# A minibinder against a SiaC family protein

The target was a protein from Stappiaceae containing a SiaC family regulatory phosphoprotein domain, and the sequence used may represent just one domain. Its binding site combined helices and loops, with hydrophobic, polar and charged side chains close together.

Target sequence: MTDTSLKIEATSRSPEVHLDAANGTLSMSGESYPEDASAFFGPVFQAVAEHVAASDGQALTVEMRFIYFNSSSAKAIMNLFQMLEEAAEDGKTITINWYFDPEDDMMEEMGEDFAEDFEHATFNLKPETEDA

Starting binder, 64 residues long: PSRPERLLRRIHVLLQRRLLREYRAAREASGGNQAEVDRIFSRRFAALDRAYERLFREVRRAAQ

Predicted starting complex, target first:
Amino acid sequence: MTDTSLKIEATSRSPEVHLDAANGTLSMSGESYPEDASAFFGPVFQAVAEHVAASDGQALTVEMRFIYFNSSSAKAIMNLFQMLEEAAEDGKTITINWYFDPEDDMMEEMGEDFAEDFEHATFNLKPETEDA
Amino acid sequence: PSRPERLLRRIHVLLQRRLLREYRAAREASGGNQAEVDRIFSRRFAALDRAYERLFREVRRAAQ
Repeated sequence: MTDTSLKIEATSRSPEVHLDAANGTLSMSGESYPEDASAFFGPVFQAVAEHVAASDGQALTVEMRFIYFNSSSAKAIMNLFQMLEEAAEDGKTITINWYFDPEDDMMEEMGEDFAEDFEHATFNLKPETEDA
Repeated sequence: PSRPERLLRRIHVLLQRRLLREYRAAREASGGNQAEVDRIFSRRFAALDRAYERLFREVRRAAQ
């Protein structure tokens, strides 16, 4: 079975997280303002690190659908992205899709900031329609 | 969200973006001292979150 798969159900203060190691996908969606961001994101960071370390080339496609996140979550996200860029620099294939509501310039601008951190991984800014 | 709630979220994101830029620069400059940088900035990120949470509750209460 998959050794690094992880599923965390969303709460009123934290996102849904699903790492599907067999398919090489990671998704996060919802709002994120957990009381202890390190406690929430620590297991996510560990599972992703183990997955990419074990992968040959085609390592991970990441789907990010945040509505909102607080500053402590933003720090955790930046650190996760740094790990993924380092994996891509080591030759792993990493794709990150940042989905945002085009009428929400906050998430678009945050995604634009994060995109500047990537030279080796692929980071895509993907507007979604409100009609989805 | 209400207009005041949208404004607070915008301000919070602008401050997040500034603080993230400072954090990136501090980590890059630290070399081997990332643990202290992470400790200092964890306090700053938490303080920003606490300030935002307090203001958001006040805005929600005033809308009642």

All structures and binding outcomes described here were computed, not measured.

The binder's first helix ran across the target's Met78, Met106 and Met110 and the acidic residues around them. Its second helix faced the target's Asn70, Ser71, Ser72 and Lys75. Each candidate was made from, and compared with, the best design so far, called the working design.

## The methionine patch and the serine pair

The first candidate had tryptophan in place of Arg17, and it was predicted to underperform the starting design. Arginine had formed salt bridges with the target's Glu109 and Asp113. Tryptophan still lay against the target's Met110 and hydrogen-bonded to Asp113, which gained a bridge to binder Arg24, but this apparently did not repay the lost charge.

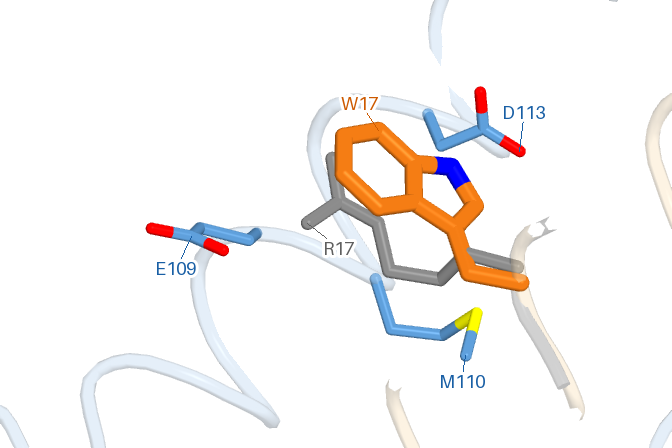
Tryptophan (orange) in place of Arg17 (gray), with target Glu109, Met110 and Asp113 in blue. The close-ups each come from a single predicted structure, whose polar contacts are dashed; the text follows the consensus of the predictions, so the two can differ.

Histidine in place of Asp49, with arginine in place of Glu53, was expected to leave the binder holding far less tightly. Asp49 had hydrogen-bonded to the target's Asn70, Ser71 and Ser72, including both serine backbones, while Glu53 paired with target Arg13. No reliable bound arrangement emerged, and the two effects could not be separated.

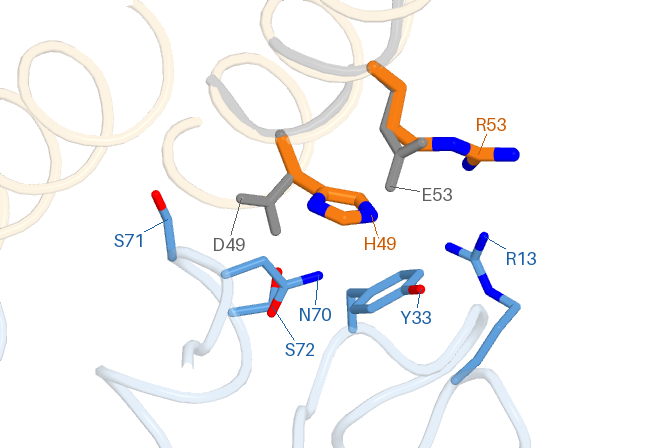
Histidine and arginine in place of Asp49 and Glu53, overlaid on the earlier pose near target Arg13, Asn70, Ser71 and Ser72.

A candidate with glutamine in place of Ala46 and tyrosine in place of Asp49 was modelled as a severely compromised binder. Ala46 had only grazed the target's Ser72, so disruption of the aspartate's hydrogen bonds seemed the likelier cause. The binder's placement was too uncertain to reveal new contacts.

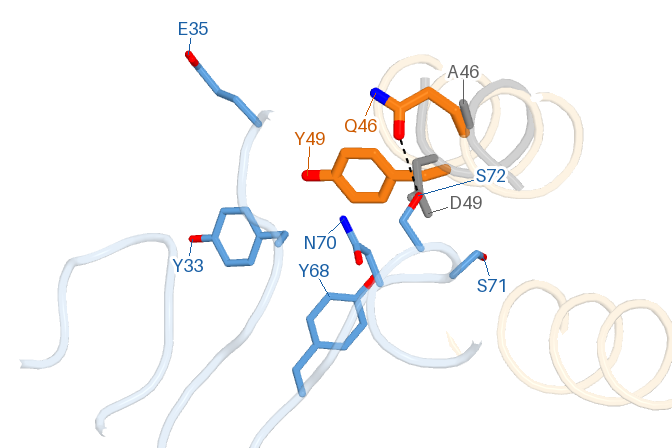
Glutamine and tyrosine in place of Ala46 and Asp49, with target Tyr68, Asn70, Ser71 and Ser72.

Relative to the working design, threonine in place of Leu20 made the predicted interaction weaker. Leucine had nestled among the target's Ala74, Met78 and Met110, whereas the smaller, polar threonine only brushed Met78. Poorer filling of this hydrophobic patch probably outweighed contacts gained elsewhere along the helix.

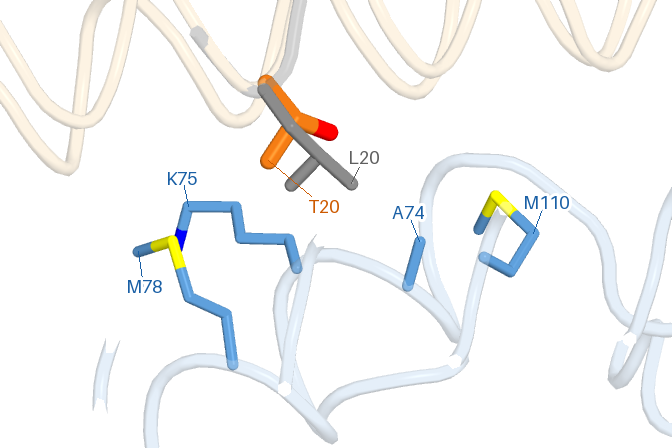
Threonine in place of Leu20, with target Ala74, Lys75, Met78 and Met110.

With leucine in place of Asp49, the next candidate fell far below the working design in the predictions and had no dependable pose. This change isolated position 49. Leucine is roughly aspartate's shape, but its side chain cannot hydrogen-bond, suggesting that the target's serine pair needed a polar partner.

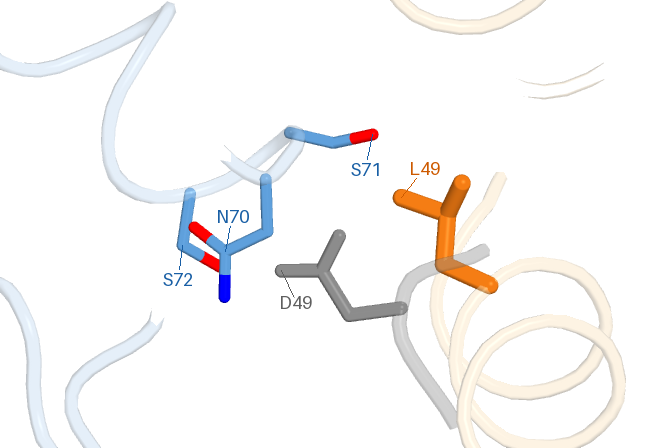
Leucine in place of Asp49, overlaid on the earlier pose beside target Asn70, Ser71 and Ser72.

## The charged rim and its neighbors

Glutamate in place of Asp38 was predicted to tighten binding. Aspartate had scarcely reached the target's Lys75, while glutamate, one carbon longer, formed a salt bridge with it. This candidate became the working design.

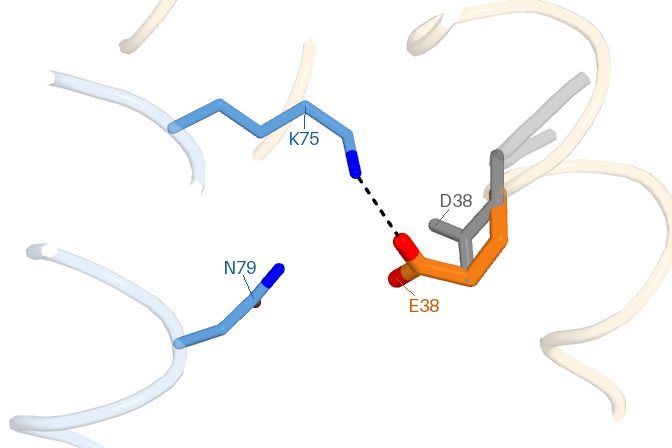
Glutamate in place of Asp38, with target Lys75 and Asn79.

Tyrosine in place of Leu20 and phenylalanine in place of Glu53 gave a much poorer binder in the calculations. Tyrosine kept contact with the target's Met78 and hydrogen-bonded to its Asp117, but left Ala74 and Met110. Phenylalanine traded the bridge to target Arg13 for packing against target Tyr33 and Asn70. Either exchange could have been costly.

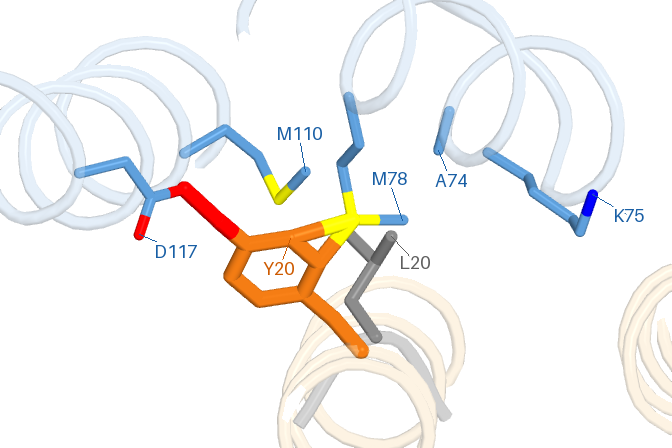
Tyrosine in place of Leu20, with target Ala74, Met78, Met110 and Asp117.

Glutamate in place of Arg9, together with tyrosine in place of Glu38, weakened the computed interaction. Salt bridges to the target's Glu31 and Lys75 disappeared, and the new Glu9 rested on target Met106. Binder His12 also lost contacts. An acid may have been unwelcome near this acidic surface, although that change was not tested alone.

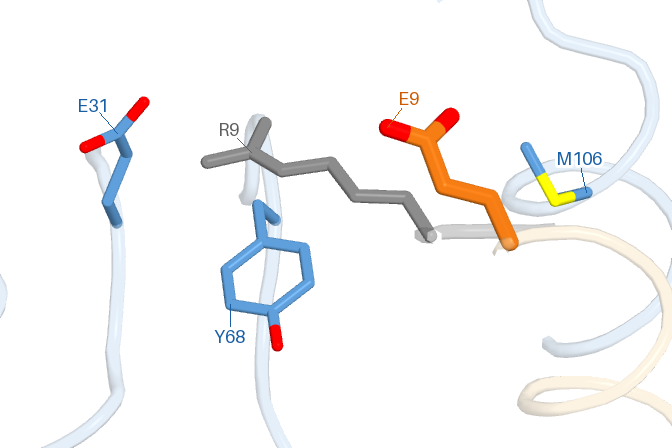
Glutamate in place of Arg9, with target Glu31, Tyr68 and Met106.

The candidate with tyrosine in place of His12 was predicted to outperform the working design and was carried forward. Histidine had hydrogen-bonded to the target's Tyr68 and Ser71. The larger ring lay against target Tyr68, Asn70 and Ser71, bonding to both the serine's side chain and its backbone, which plausibly improved the fit. Meanwhile, binder Arg9 switched from target Glu31 to Asp104.

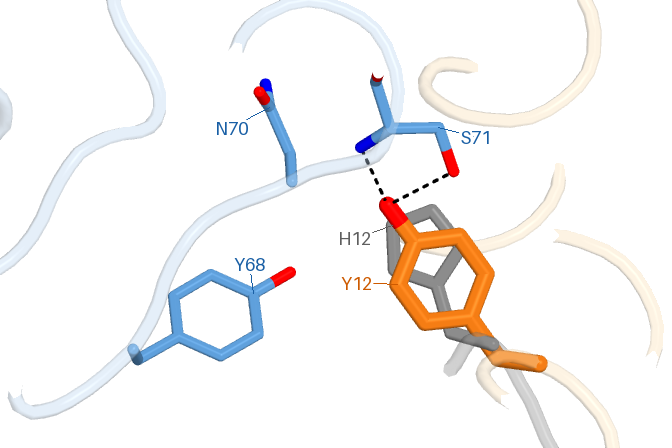
Tyrosine in place of His12, with target Tyr68, Asn70 and Ser71.

Tyrosine in place of Glu38, now on its own, was expected to loosen binding. The salt bridge to the target's Lys75 gave way to glancing contact with that lysine and neighboring Asn79, suggesting that an acid suited this position better than a neutral ring.

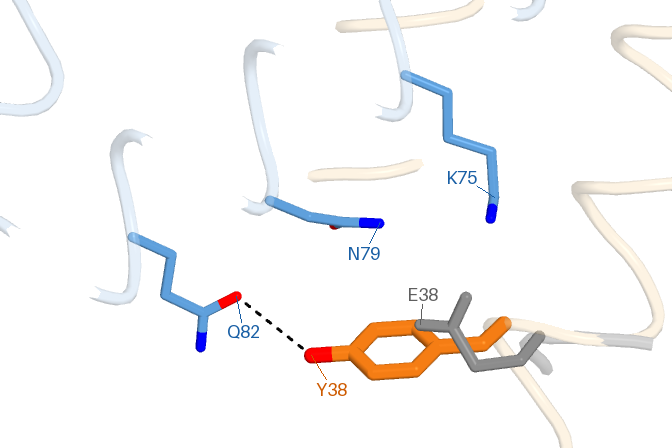
Tyrosine in place of Glu38, with target Lys75, Asn79 and Gln82.

## The center of the first helix and the Lys75 edge

With methionine in place of Gln16 and lysine in place of Arg24, the candidate was modelled as an improved binder, and both changes were kept. Methionine gave up a hydrogen bond to the target's Ser71 but spread across its Asn70, Ser71, Ala74, Met106 and Met110. Lysine preserved arginine's contact with target Met78 and bridge to Asp117. Broader hydrophobic packing was a plausible explanation, though neither change was isolated.

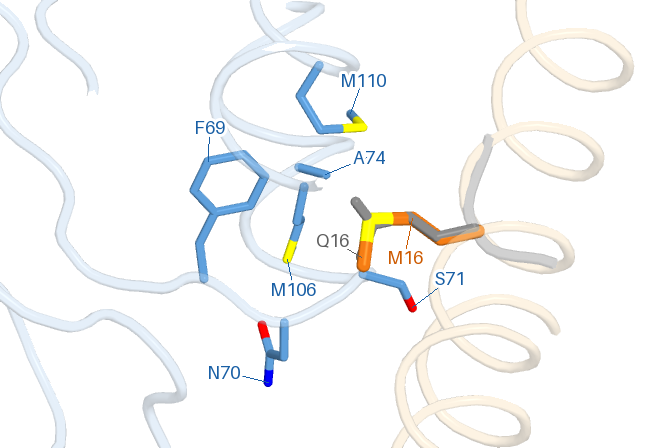
Methionine in place of Gln16, with target Asn70, Ser71, Ala74, Met106 and Met110.

Relative to the working design, aspartate in place of Glu38 made the predicted interaction neither clearly stronger nor weaker, so glutamate stayed. The bridge to target Lys75 was lost, as was a hydrogen bond from binder Arg27 to target Asn79. The contacts did not explain why glutamate's earlier advantage had faded.

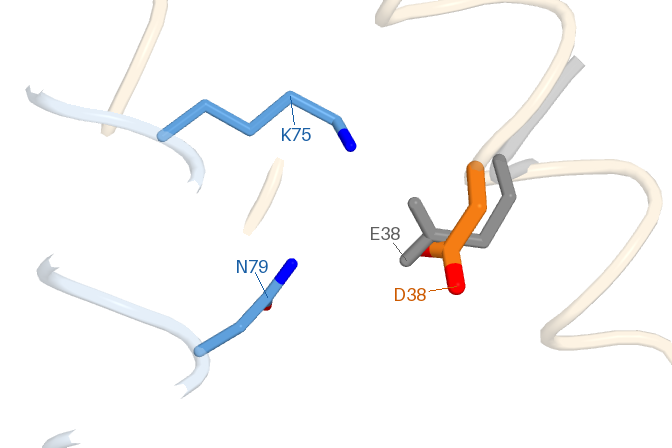
Aspartate in place of Glu38, with target Lys75 and Asn79.

The next candidate combined leucine in place of Arg27, aspartate in place of Glu38 and leucine in place of Phe56. It surpassed the working design in the predictions, and all three changes were carried forward. Leu27 merely skimmed the target's Gln82, where arginine had hydrogen-bonded to it and to Asn79. Aspartate did bridge to target Lys75 this time, and position 56 made no lasting target contact before or after. These contacts left the gain unexplained.

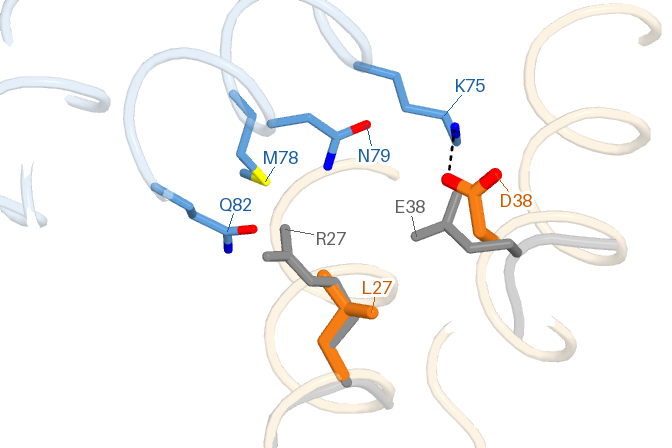
Leucine and aspartate in place of Arg27 and Glu38, with target Lys75, Met78, Asn79 and Gln82.

## Both helices around the target's Ser71

Valine in place of Leu20, with serine in place of Asp49, was predicted to leave binding far looser. Valine touched the target's Met78 but no longer its Ala74. Serine retained hydrogen bonds to target Ser71 and Ser72, yet lacked aspartate's charge and its bond to Asn70. Either shortened side chain might have been responsible.

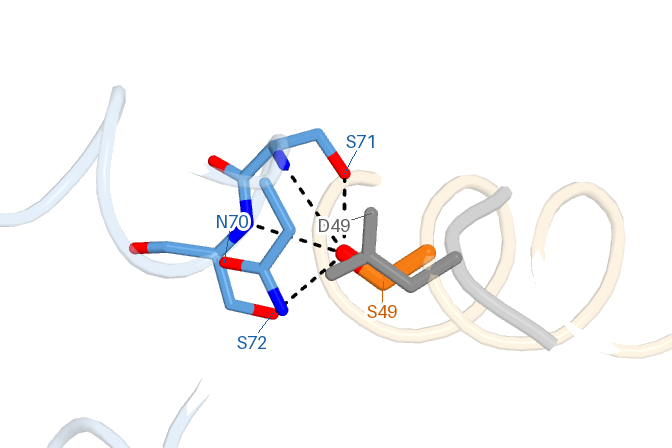
Serine in place of Asp49, with target Asn70, Ser71 and Ser72.

Lysine in place of Arg17 and tyrosine in place of Phe45 produced a badly compromised binder in the modelling. Lysine maintained the bridges to the target's Glu109 and Asp113, while tyrosine kept the ring's contacts with target Ser71 and Lys75 and added Ser72. Nothing in these contacts accounted for so large a drop from two conservative changes.

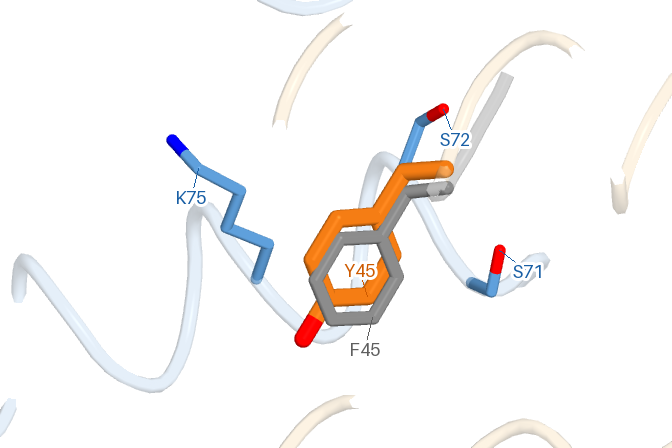
Tyrosine in place of Phe45, with target Ser71, Ser72 and Lys75.

Threonine in place of Leu48 made the computed interaction weaker. Both side chains had only marginal contact with the target's Ser71, although binder Arg10 lost its bridge to target Glu109. Threonine favors helices less than leucine does, so the cost may have arisen within the binder itself.

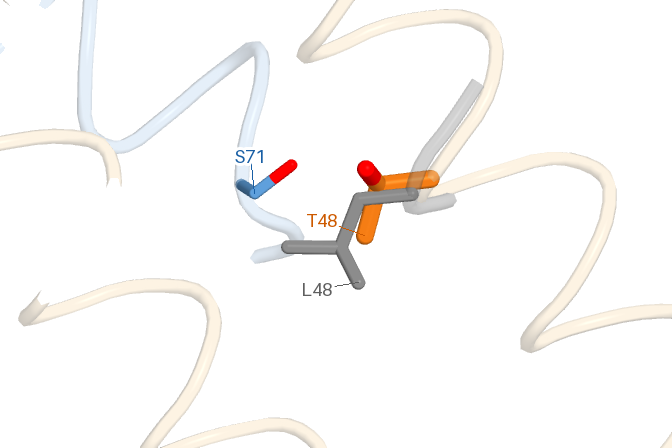
Threonine in place of Leu48, with target Ser71.

A candidate with proline in place of Arg3, leucine in place of Arg9 and glutamate in place of Tyr12 was predicted to fall far short of the working design, and it sat differently on the target. Leu9 met the target's Tyr68, Phe69, Ser71 and Met110 instead of bridging to Asp104. Glu12 hydrogen-bonded to target Ser71 without the ring's packing, and position 3 still had no steady contact. The shifted pose made individual effects hard to assign.

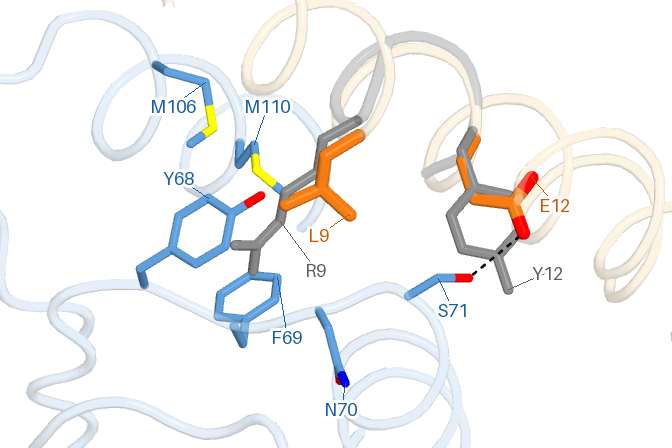
Leucine and glutamate in place of Arg9 and Tyr12, with the old binder overlaid on the new pose near target Tyr68, Phe69, Ser71 and Met110.

Tyrosine in place of Phe41, arginine in place of Phe45 and serine in place of Glu53 were together expected to leave the binder holding much less tightly. Position 41 lost its faint contact with the target's Lys75, Arg45 brought a positive charge close to that same lysine, and Ser53 gave up the bridge to target Arg13. Repulsion and lost charge pairing may both have contributed.

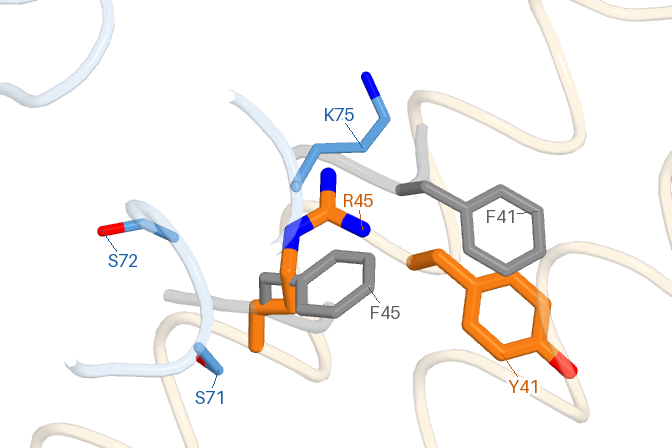
Tyrosine and arginine in place of Phe41 and Phe45, with target Ser71, Ser72 and Lys75.

## The whole interface

The best design overall had tyrosine in place of His12, methionine in place of Gln16, lysine in place of Arg24, and leucines in place of Arg27 and Phe56, with position 38 back at aspartate. Its predicted binding was far better than the starting design's, and its interface was modelled with confidence.

Final sequence: PSRPERLLRRIYVLLMRRLLREYKAALEASGGNQAEVDRIFSRRFAALDRAYERLLREVRRAAQ

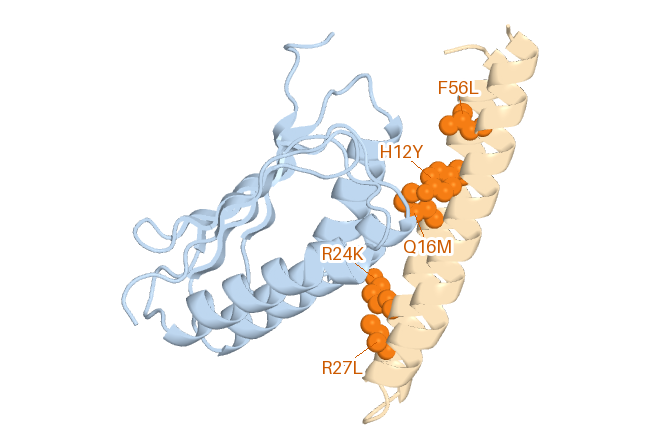
The final complex, with the target pale blue, the binder pale orange and side chains that differ from the start as orange spheres.

The predictions favored a binder that combined a polar anchor with hydrophobic packing. Binder Asp49 supplied the anchor at the target's Asn70, Ser71 and Ser72, and every candidate that replaced it fared far worse. Nearby, tyrosine was preferred to histidine at binder position 12. Leucine at 20 suited the target's methionine patch, as did methionine at 16, though the latter was tested only in combination.

Around this center, the predictions favored complementary charges: binder Arg17 facing target Glu109 and Asp113, and an acid at 38 facing target Lys75, with the preferred length depending on context. Combined changes gave less direct support for keeping binder Arg9, Phe45 and Glu53. The changes to avoid were replacing Asp49, putting a small polar residue at 20 or 48, swapping the charges at 17 or 38 for aromatic rings and, probably, placing a positive charge beside the target's Lys75.